Designing a nanobody against a Rhizoctonia solani lectin domain

Let's begin with an asparagine. It sits in a loop between an isoleucine and a glycine, offering an amide that can both give and accept hydrogen bonds. It belongs to our target, a Ricin B lectin domain-containing protein from Rhizoctonia solani, shown here as what may be a single domain. Every structure and every change in binding that follows is a computer prediction, with nothing measured at the bench.

The target sequence: MSLSAGVYRIKNVDSGTYLVLPSSAKDTVIVCAAAPATDKKSLWRLVPSGGKFKLKNLEFNQECTIQGTTYAVAAASGYEWNFLSAGSGAHYIDSGINGVVIQKQKAELGAVTGANHQKWVFETAK

The starting nanobody: QVQLQESGGGLVQAGGSLRLSCAASGYTSSIYSMGWYRQAPGKEREFVAAISRGGRTAYADSVKGRFTISRDNAKNTVYLQMNSLKPEDTAVYYCAALVEGEPYTAYWGQGTQVTVSS

Predicted starting complex, target first:
Amino acid sequence: MSLSAGVYRIKNVDSGTYLVLPSSAKDTVIVCAAAPATDKKSLWRLVPSGGKFKLKNLEFNQECTIQGTTYAVAAASGYEWNFLSAGSGAHYIDSGINGVVIQKQKAELGAVTGANHQKWVFETAK
Amino acid sequence: QVQLQESGGGLVQAGGSLRLSCAASGYTSSIYSMGWYRQAPGKEREFVAAISRGGRTAYADSVKGRFTISRDNAKNTVYLQMNSLKPEDTAVYYCAALVEGEPYTAYWGQGTQVTVSS
Repeated sequence: MSLSAGVYRIKNVDSGTYLVLPSSAKDTVIVCAAAPATDKKSLWRLVPSGGKFKLKNLEFNQECTIQGTTYAVAAASGYEWNFLSAGSGAHYIDSGINGVVIQKQKAELGAVTGANHQKWVFETAK
Repeated sequence: QVQLQESGGGLVQAGGSLRLSCAASGYTSSIYSMGWYRQAPGKEREFVAAISRGGRTAYADSVKGRFTISRDNAKNTVYLQMNSLKPEDTAVYYCAALVEGEPYTAYWGQGTQVTVSS
């Protein structure tokens, strides 16, 4: 099922924890952590961009981008992400190099294997 | 279904080169991307390189600048050129393909052994 623009919490299927931007410092690595539903550090706006989406953090108003080919990090202007069906309402967060996706709890990049740590459930805020 | 067959592994001296191939067969028109992973004894399988349908590439930091992934669309084959090989590159190398669908599904080859002697 394709995603629409809106505000979401983004839950890792493997850990059950959420994508969080822990600080506003430049190049802060995005992580997975437990977070209350009201914590704006765990809230992300999906902003349409070029047939894909940017991910904008609501606490710090920074966007998810790539540092080299290794980590998902915060920046003033983010990367355009593609969301690929991973089944059961989950998605891969694809880097625009098709099949290289956000994975694991220190958000890093890797080729899709079908592992649960690569799959993300987008829970509508509220 | 997609079937993947790796070839080109072997024994090589440190500093040497190898070229791995992965031929895809079956329902190949739906392949979204292909890539390589490796697994050394006692370690978890790790990402090495990937190439998208559009030709964009990605590499693990540990191989960047030494390994090159490429694709021959006419043969549904991807290649991994491995240069400046080190003993720590010793592993079984697996080809993987991500196939479009609901859900997108990953398929794996059987693997090919690469051994780099010091």

Numbering runs straight along each chain, with no antibody scheme. Our asparagine is the target's N98, and the binder's Y32, S33 and S52 all meet it at the outset. Nearby, the binder's CDR3 lies along a target strand running from L84 to G87, while framework residues rest on the target's A111 and T113. Each variant is built on the best design so far, which we call the template, and is compared with it.

1. We start in CDR3 with E to H at position 102, and predicted affinity is lower. In the template, this glutamate hydrogen-bonds to the target's S85. Histidine is shorter and lacks the carboxylate, so it may be a poorer partner for that serine. The variant has no reliable pose in which to check this, and we keep the starting design.

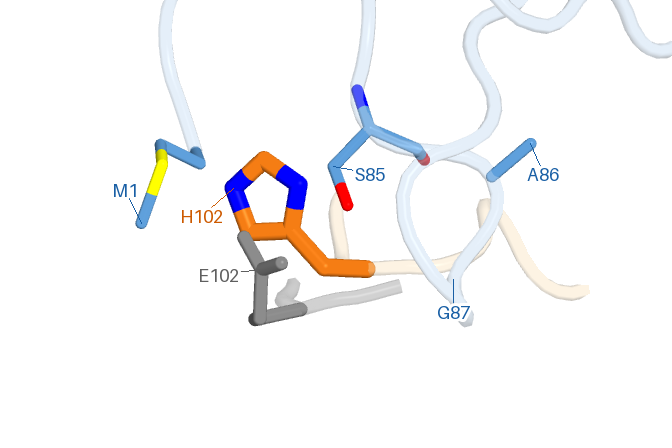
E to H at position 102, overlaid on the template's pose near target S85, A86 and G87, with the old side chain gray, the new one orange and target residues blue. Each close-up shows one of several predicted models, with close polar atoms joined by dashes; the description keeps to bonds found in a majority of the models.

2. Next come Y to H at position 32 and R to I at position 56, a pair predicted to weaken binding. The binder's Y32, in CDR1, hydrogen-bonds to the target's N82, D94 and N98 and lies against L84, whereas R56 in CDR2 only grazes the target's G96 and I97. Histidine may be too short to do the tyrosine's work, but the docking is uncertain and either mutation could be responsible.

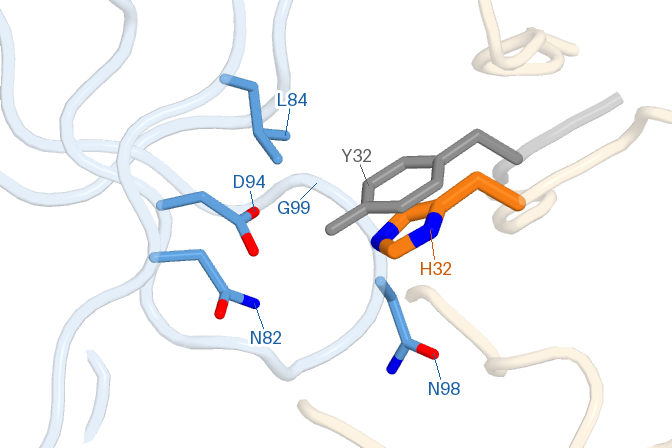
Y to H at position 32, with target N82, L84, D94 and N98.

3. This variant combines Y to L at position 32, P to T at position 103 and Y to L at position 104. It is expected to be a weaker binder. In the template's CDR3, P103 rests on the target's A86 and G87, and Y104 covers L84, S85 and Y92. The complex cannot be modelled with confidence, perhaps because two aromatic rings and a rigid proline go at once.

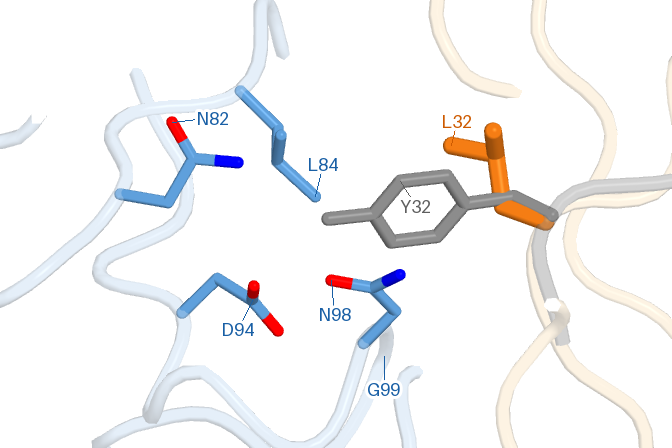
Y to L at position 32, overlaid on the template's pose beside target N82, L84, D94 and N98.

4. Staying in CDR3, we take L to I at position 98 with E to V at position 102. Together they are predicted to diminish binding. The binder's L98 leans on the target's V112, and isoleucine branches closer to the backbone, which could spoil that fit. Valine, meanwhile, has no side-chain group to bond with the target's S85. No dependable pose emerges to test either idea.

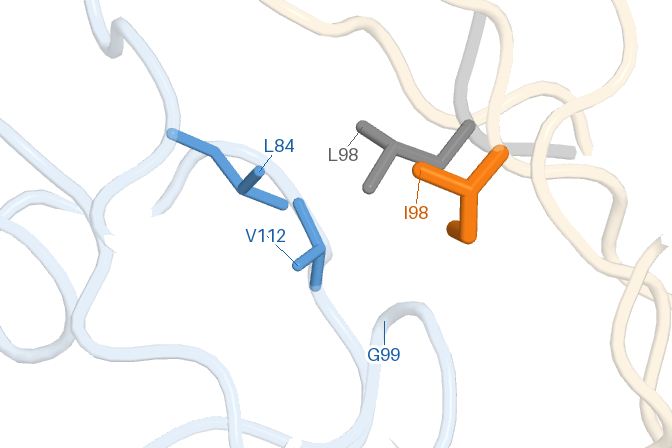
L to I at binder position 98, near target L84, G99 and V112.

5. With Y to M at position 32, S to Y at position 33 and L to F at position 98, predicted affinity is lower. Methionine gives up the hydroxyl of Y32, and larger rings replace the serine beside the target's N98 and the leuc­ine beside its V112. The placement of this variant is unresolved, so we cannot judge the three mutations individually.

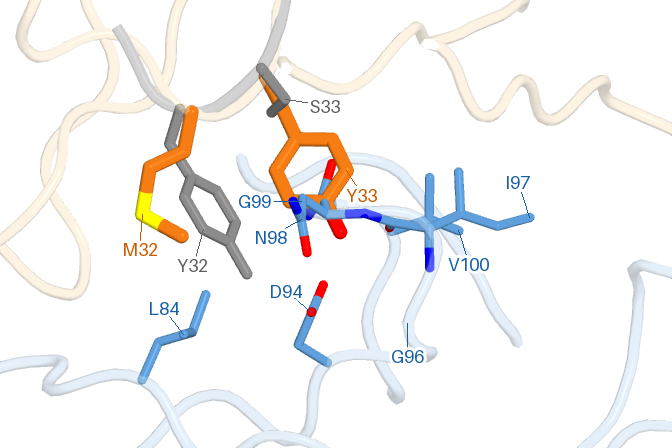
Y to M at position 32 and S to Y at position 33, overlaid on the template's pose near target L84, D94, N98 and G99.

6. A to S at position 50, in CDR2, leaves predicted affinity about the same. The alanine just brushes the target's V100, and the serine brushes I97, N98 and V100. Its new hydroxyl finds no hydrogen bond to the target here, which may explain the indifference. The template stays.

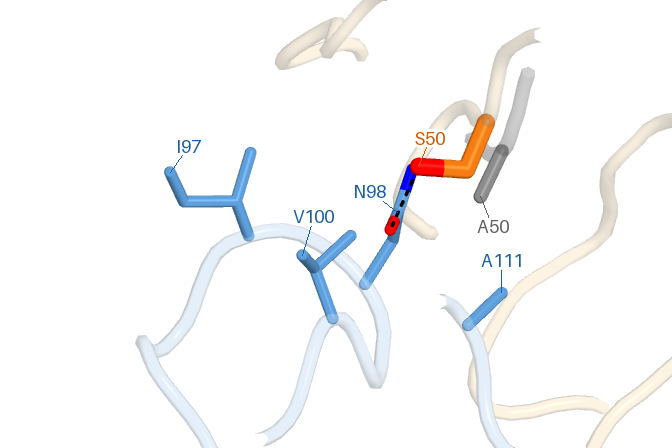
A to S at position 50, with target I97, N98, V100 and A111.

7. Y to F at position 59, also in CDR2, makes little difference to predicted binding. A hydrogen bond from this residue's backbone to the target's T69 disappears. Around the target's N98, the binder's Y32 and S52 lose contact while Y37 and A50 gain it. These shifts may roughly cancel, and we still keep the starting design.

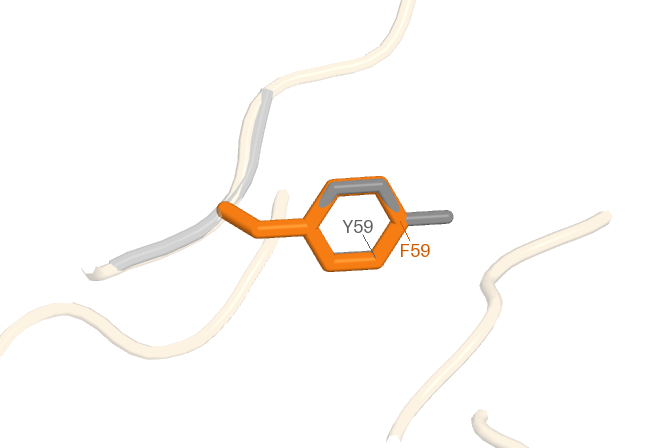
Y to F at position 59, with the template overlaid on the variant's pose and no target residue near enough to draw.

8. Now we take S to Y at position 33, I to L at position 51 and A to I at position 106, a set predicted to boost binding. The serine touched only the target's N98, but the tyrosine spreads across N98, G99 and V112 and hydrogen-bonds to the V112 backbone. Glycine has no side chain, so it plausibly leaves room for a flat ring. The binder's L51 skims the target's N98, and I106 sits on T113 as the alanine did. Elsewhere, the binder's Y37 bonds to the V112 backbone and S52 to N98, while Y32 releases N98 and A58 leaves I97. We cannot divide the credit, and all three mutations enter the new template.

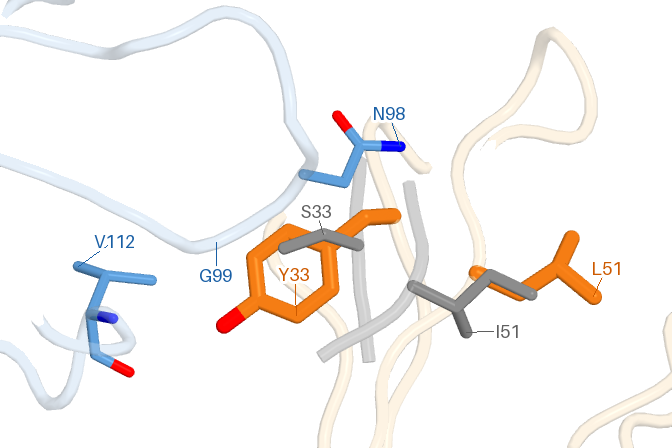
S to Y at position 33 and I to L at position 51, with target N98, G99 and V112.

9. When we pair A to E at position 50 with I to L at position 106, predicted affinity is much lower. The alanine lies at the edge of the target's N98, where a long, charged side chain may be hard to accommodate. Leucine could also fit the target's T113 differently from isoleucine. With no trustworthy pose, both remain guesses.

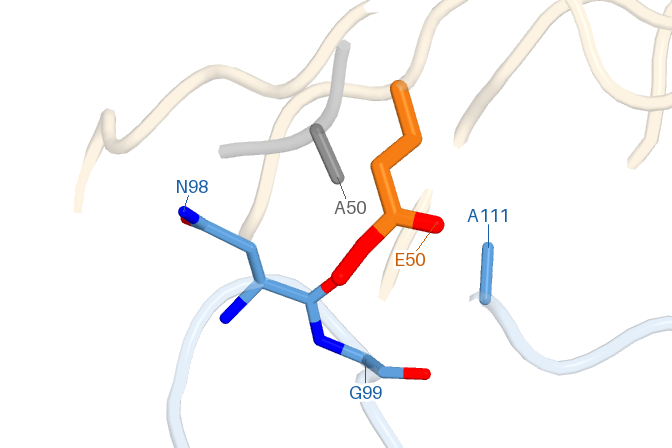
A to E at position 50, near target N98, G99 and A111.

10. Y to L at position 33, together with L to I at position 51, is expected to give a far weaker binder. Leucine has neither the flat ring that covers the target's N98, G99 and V112 nor a hydroxyl for hydrogen bonding. Position 51 has little contact and simply regains its original residue, so suspicion falls on position 33, although the variant does not dock convincingly.

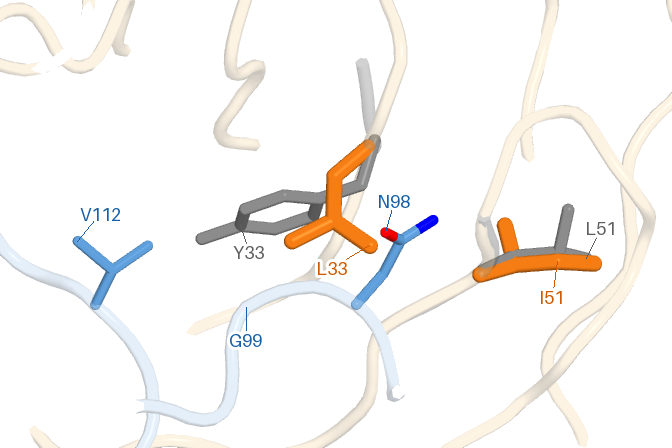
Y to L at position 33 and L to I at position 51, overlaid on the template's pose by target N98, G99 and V112.

11. L to W at position 98, on its own, is predicted to weaken binding sharply. In this template the leucine makes only glancing contact with the target's L84 and V112. Tryptophan suits such greasy neighbors chemically, but its double ring may be too bulky for the space. The model offers no firm pose to confirm a clash.

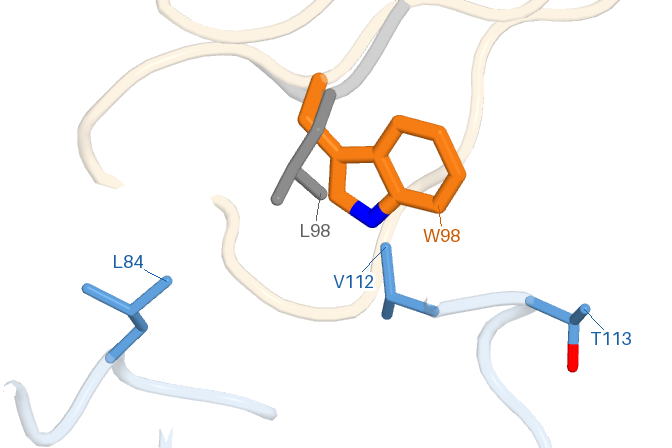
L to W at binder position 98, overlaid on the template's pose near target L84, V112 and T113.

12. Here we have Y to V at position 32, S to D at position 52 and L to P at position 98, and predicted affinity is far lower. Valine cannot keep the tyrosine's hydrogen bonds to the target's N82 and D94. Aspartate puts a charge where serine bonds to the target's N98, and proline constrains the CDR3 backbone. Any of these could matter, and the binding mode is left undetermined.

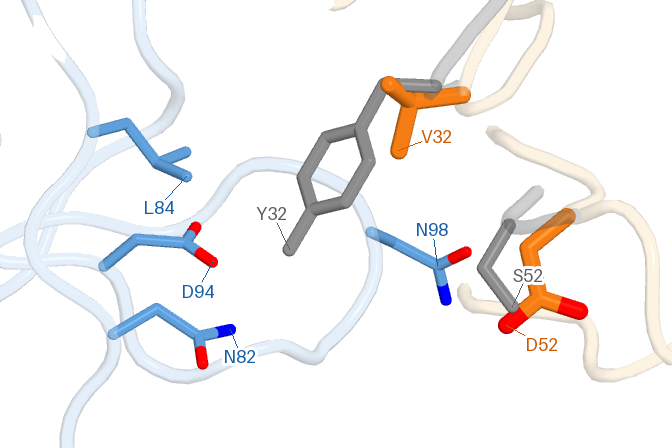
Y to V at position 32 and S to D at position 52, with target N82, L84, D94 and N98.

13. A to S at position 50 and L to F at position 98 are together predicted to strengthen binding. The serine now hydrogen-bonds to the target's N98, which the alanine only approached. The phenylalanine settles against the target's L84, Y92 and V112, apparently filling a hydrophobic hollow that leucine left partly empty. The binder's W108 also gains contact with the target's T113, although Y32 loses its bond to N82 and S52 loosens from N98. Notice that this serine was neutral in variant 6, and this phenylalanine was part of the weaker variant 5, so context seems to matter. Both mutations join the template.

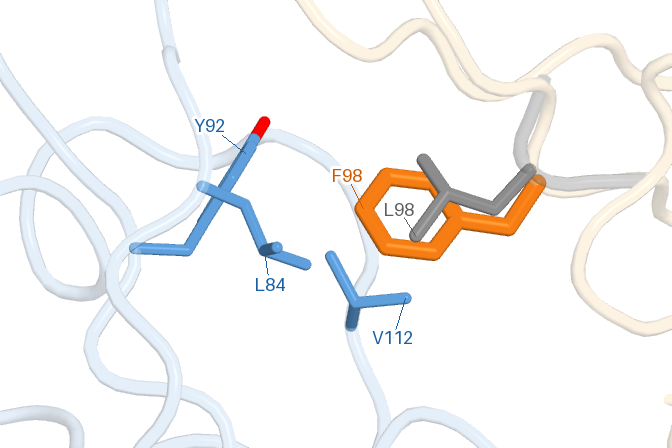
L to F at binder position 98, among target L84, Y92 and V112.

14. In CDR2, L to D at position 51 with S to F at position 52 is predicted to diminish binding greatly. Both original residues only skirt the target's N98. Aspartate may unsettle a position that usually faces the nanobody's core, and phenylalanine may crowd the target loop. No credible pose is available to decide between them.

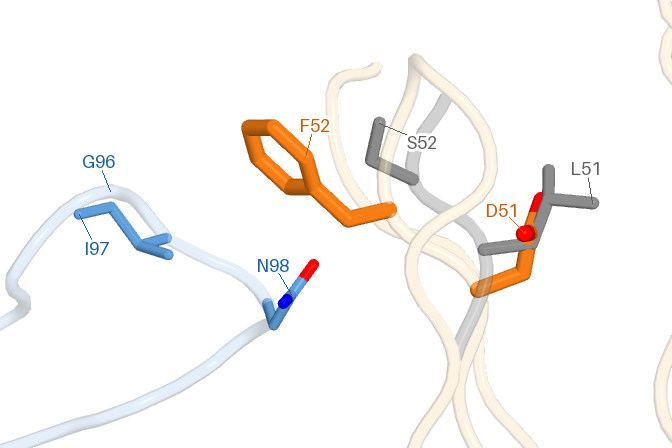
L to D at position 51 and S to F at position 52, near target G96, I97 and N98.

15. With S to T at position 50, we expect a weaker binder. Serine bonds to the side chain of the target's N98, whereas threonine presses against that residue and bonds to its backbone. The binder's T57 adds a backbone hydrogen bond to N98 as well. So more contact need not help: the extra methyl may disturb a better arrangement around the amide.

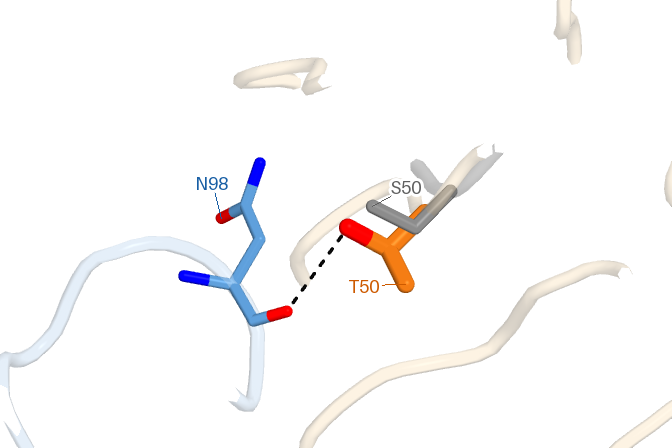
S to T at position 50, beside target N98.

16. S to F at position 50, combined with E to K at position 102, gives much lower predicted affinity. The ring contacts the target's N98, G99, A111 and V112 but cannot keep the serine's hydrogen bond. The binder's Y33 leaves V112 and bonds to D94, and R56 loses a backbone bond to N98, which suggests crowding. Lysine also reverses the charge at position 102 and loses the bond to the target's S85, so the cost may be shared.

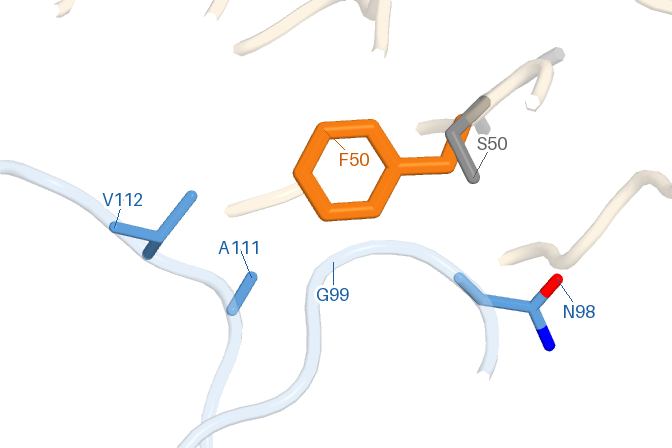
S to F at position 50, with target N98, G99, A111 and V112.

17. For A to L at position 58, in CDR2, predicted affinity is higher. Both residues rest against the target's N98, so the contacts alone do not explain the gain. The longer side chain may simply cover the asparagine more fully. This variant becomes the template.

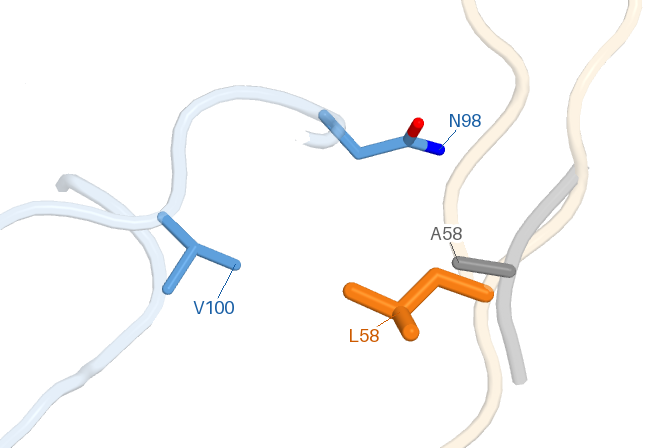
A to L at position 58, near target N98 and V100.

That last template is the best design overall, carrying Y33, S50, L51, L58, F98 and I106. It is expected to be a much stronger binder than the starting nanobody, although its modelled interface is only moderately confident.

The final sequence: QVQLQESGGGLVQAGGSLRLSCAASGYTSSIYYMGWYRQAPGKEREFVASLSRGGRTLYADSVKGRFTISRDNAKNTVYLQMNSLKPEDTAVYYCAAFVEGEPYTIYWGQGTQVTVSS

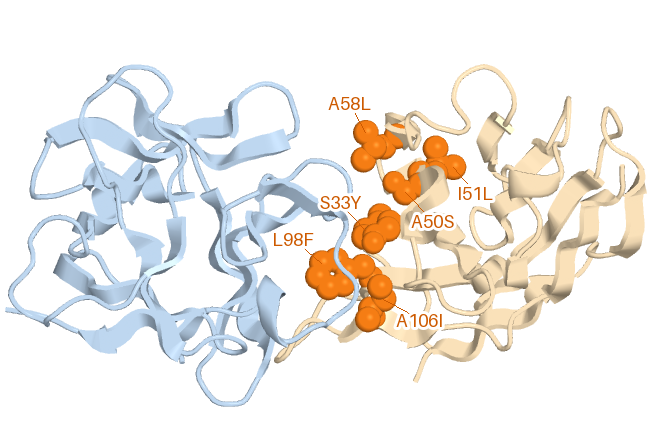
The final complex, with the target pale blue, the binder pale orange and side chains that differ from the start shown as orange spheres.

So what does this target want? Around its N98, the predictions favor a small hydrogen-bonding serine at binder position 50, leucine at 58, and tyrosine at 33 stretching over G99 to V112, with the binder's R56 adding hydrogen bonds to the same loop. For the target's L84, Y92 and V112, they favor phenylalanine at binder position 98. The binder's Y37, F47, I106 and W108 supply aromatic and hydrophobic cover from the target's A111 to T113. Its P103 and Y104 hold the strand around S85, and Y32 bonds to D94. Several of these residues changed only in groups, or never, so their individual worth is uncertain.

The predictions argue against tryptophan at binder position 98, threonine at 50 and histidine at 102, even though E102 has no steady contact in the final model. Less directly, they discourage large or charged replacements at 50 to 52 and the loss of tyrosine at 32 or 33. What they favor is a close fit, with a small polar partner for the asparagine and a single aromatic ring for the hydrophobic patch nearby.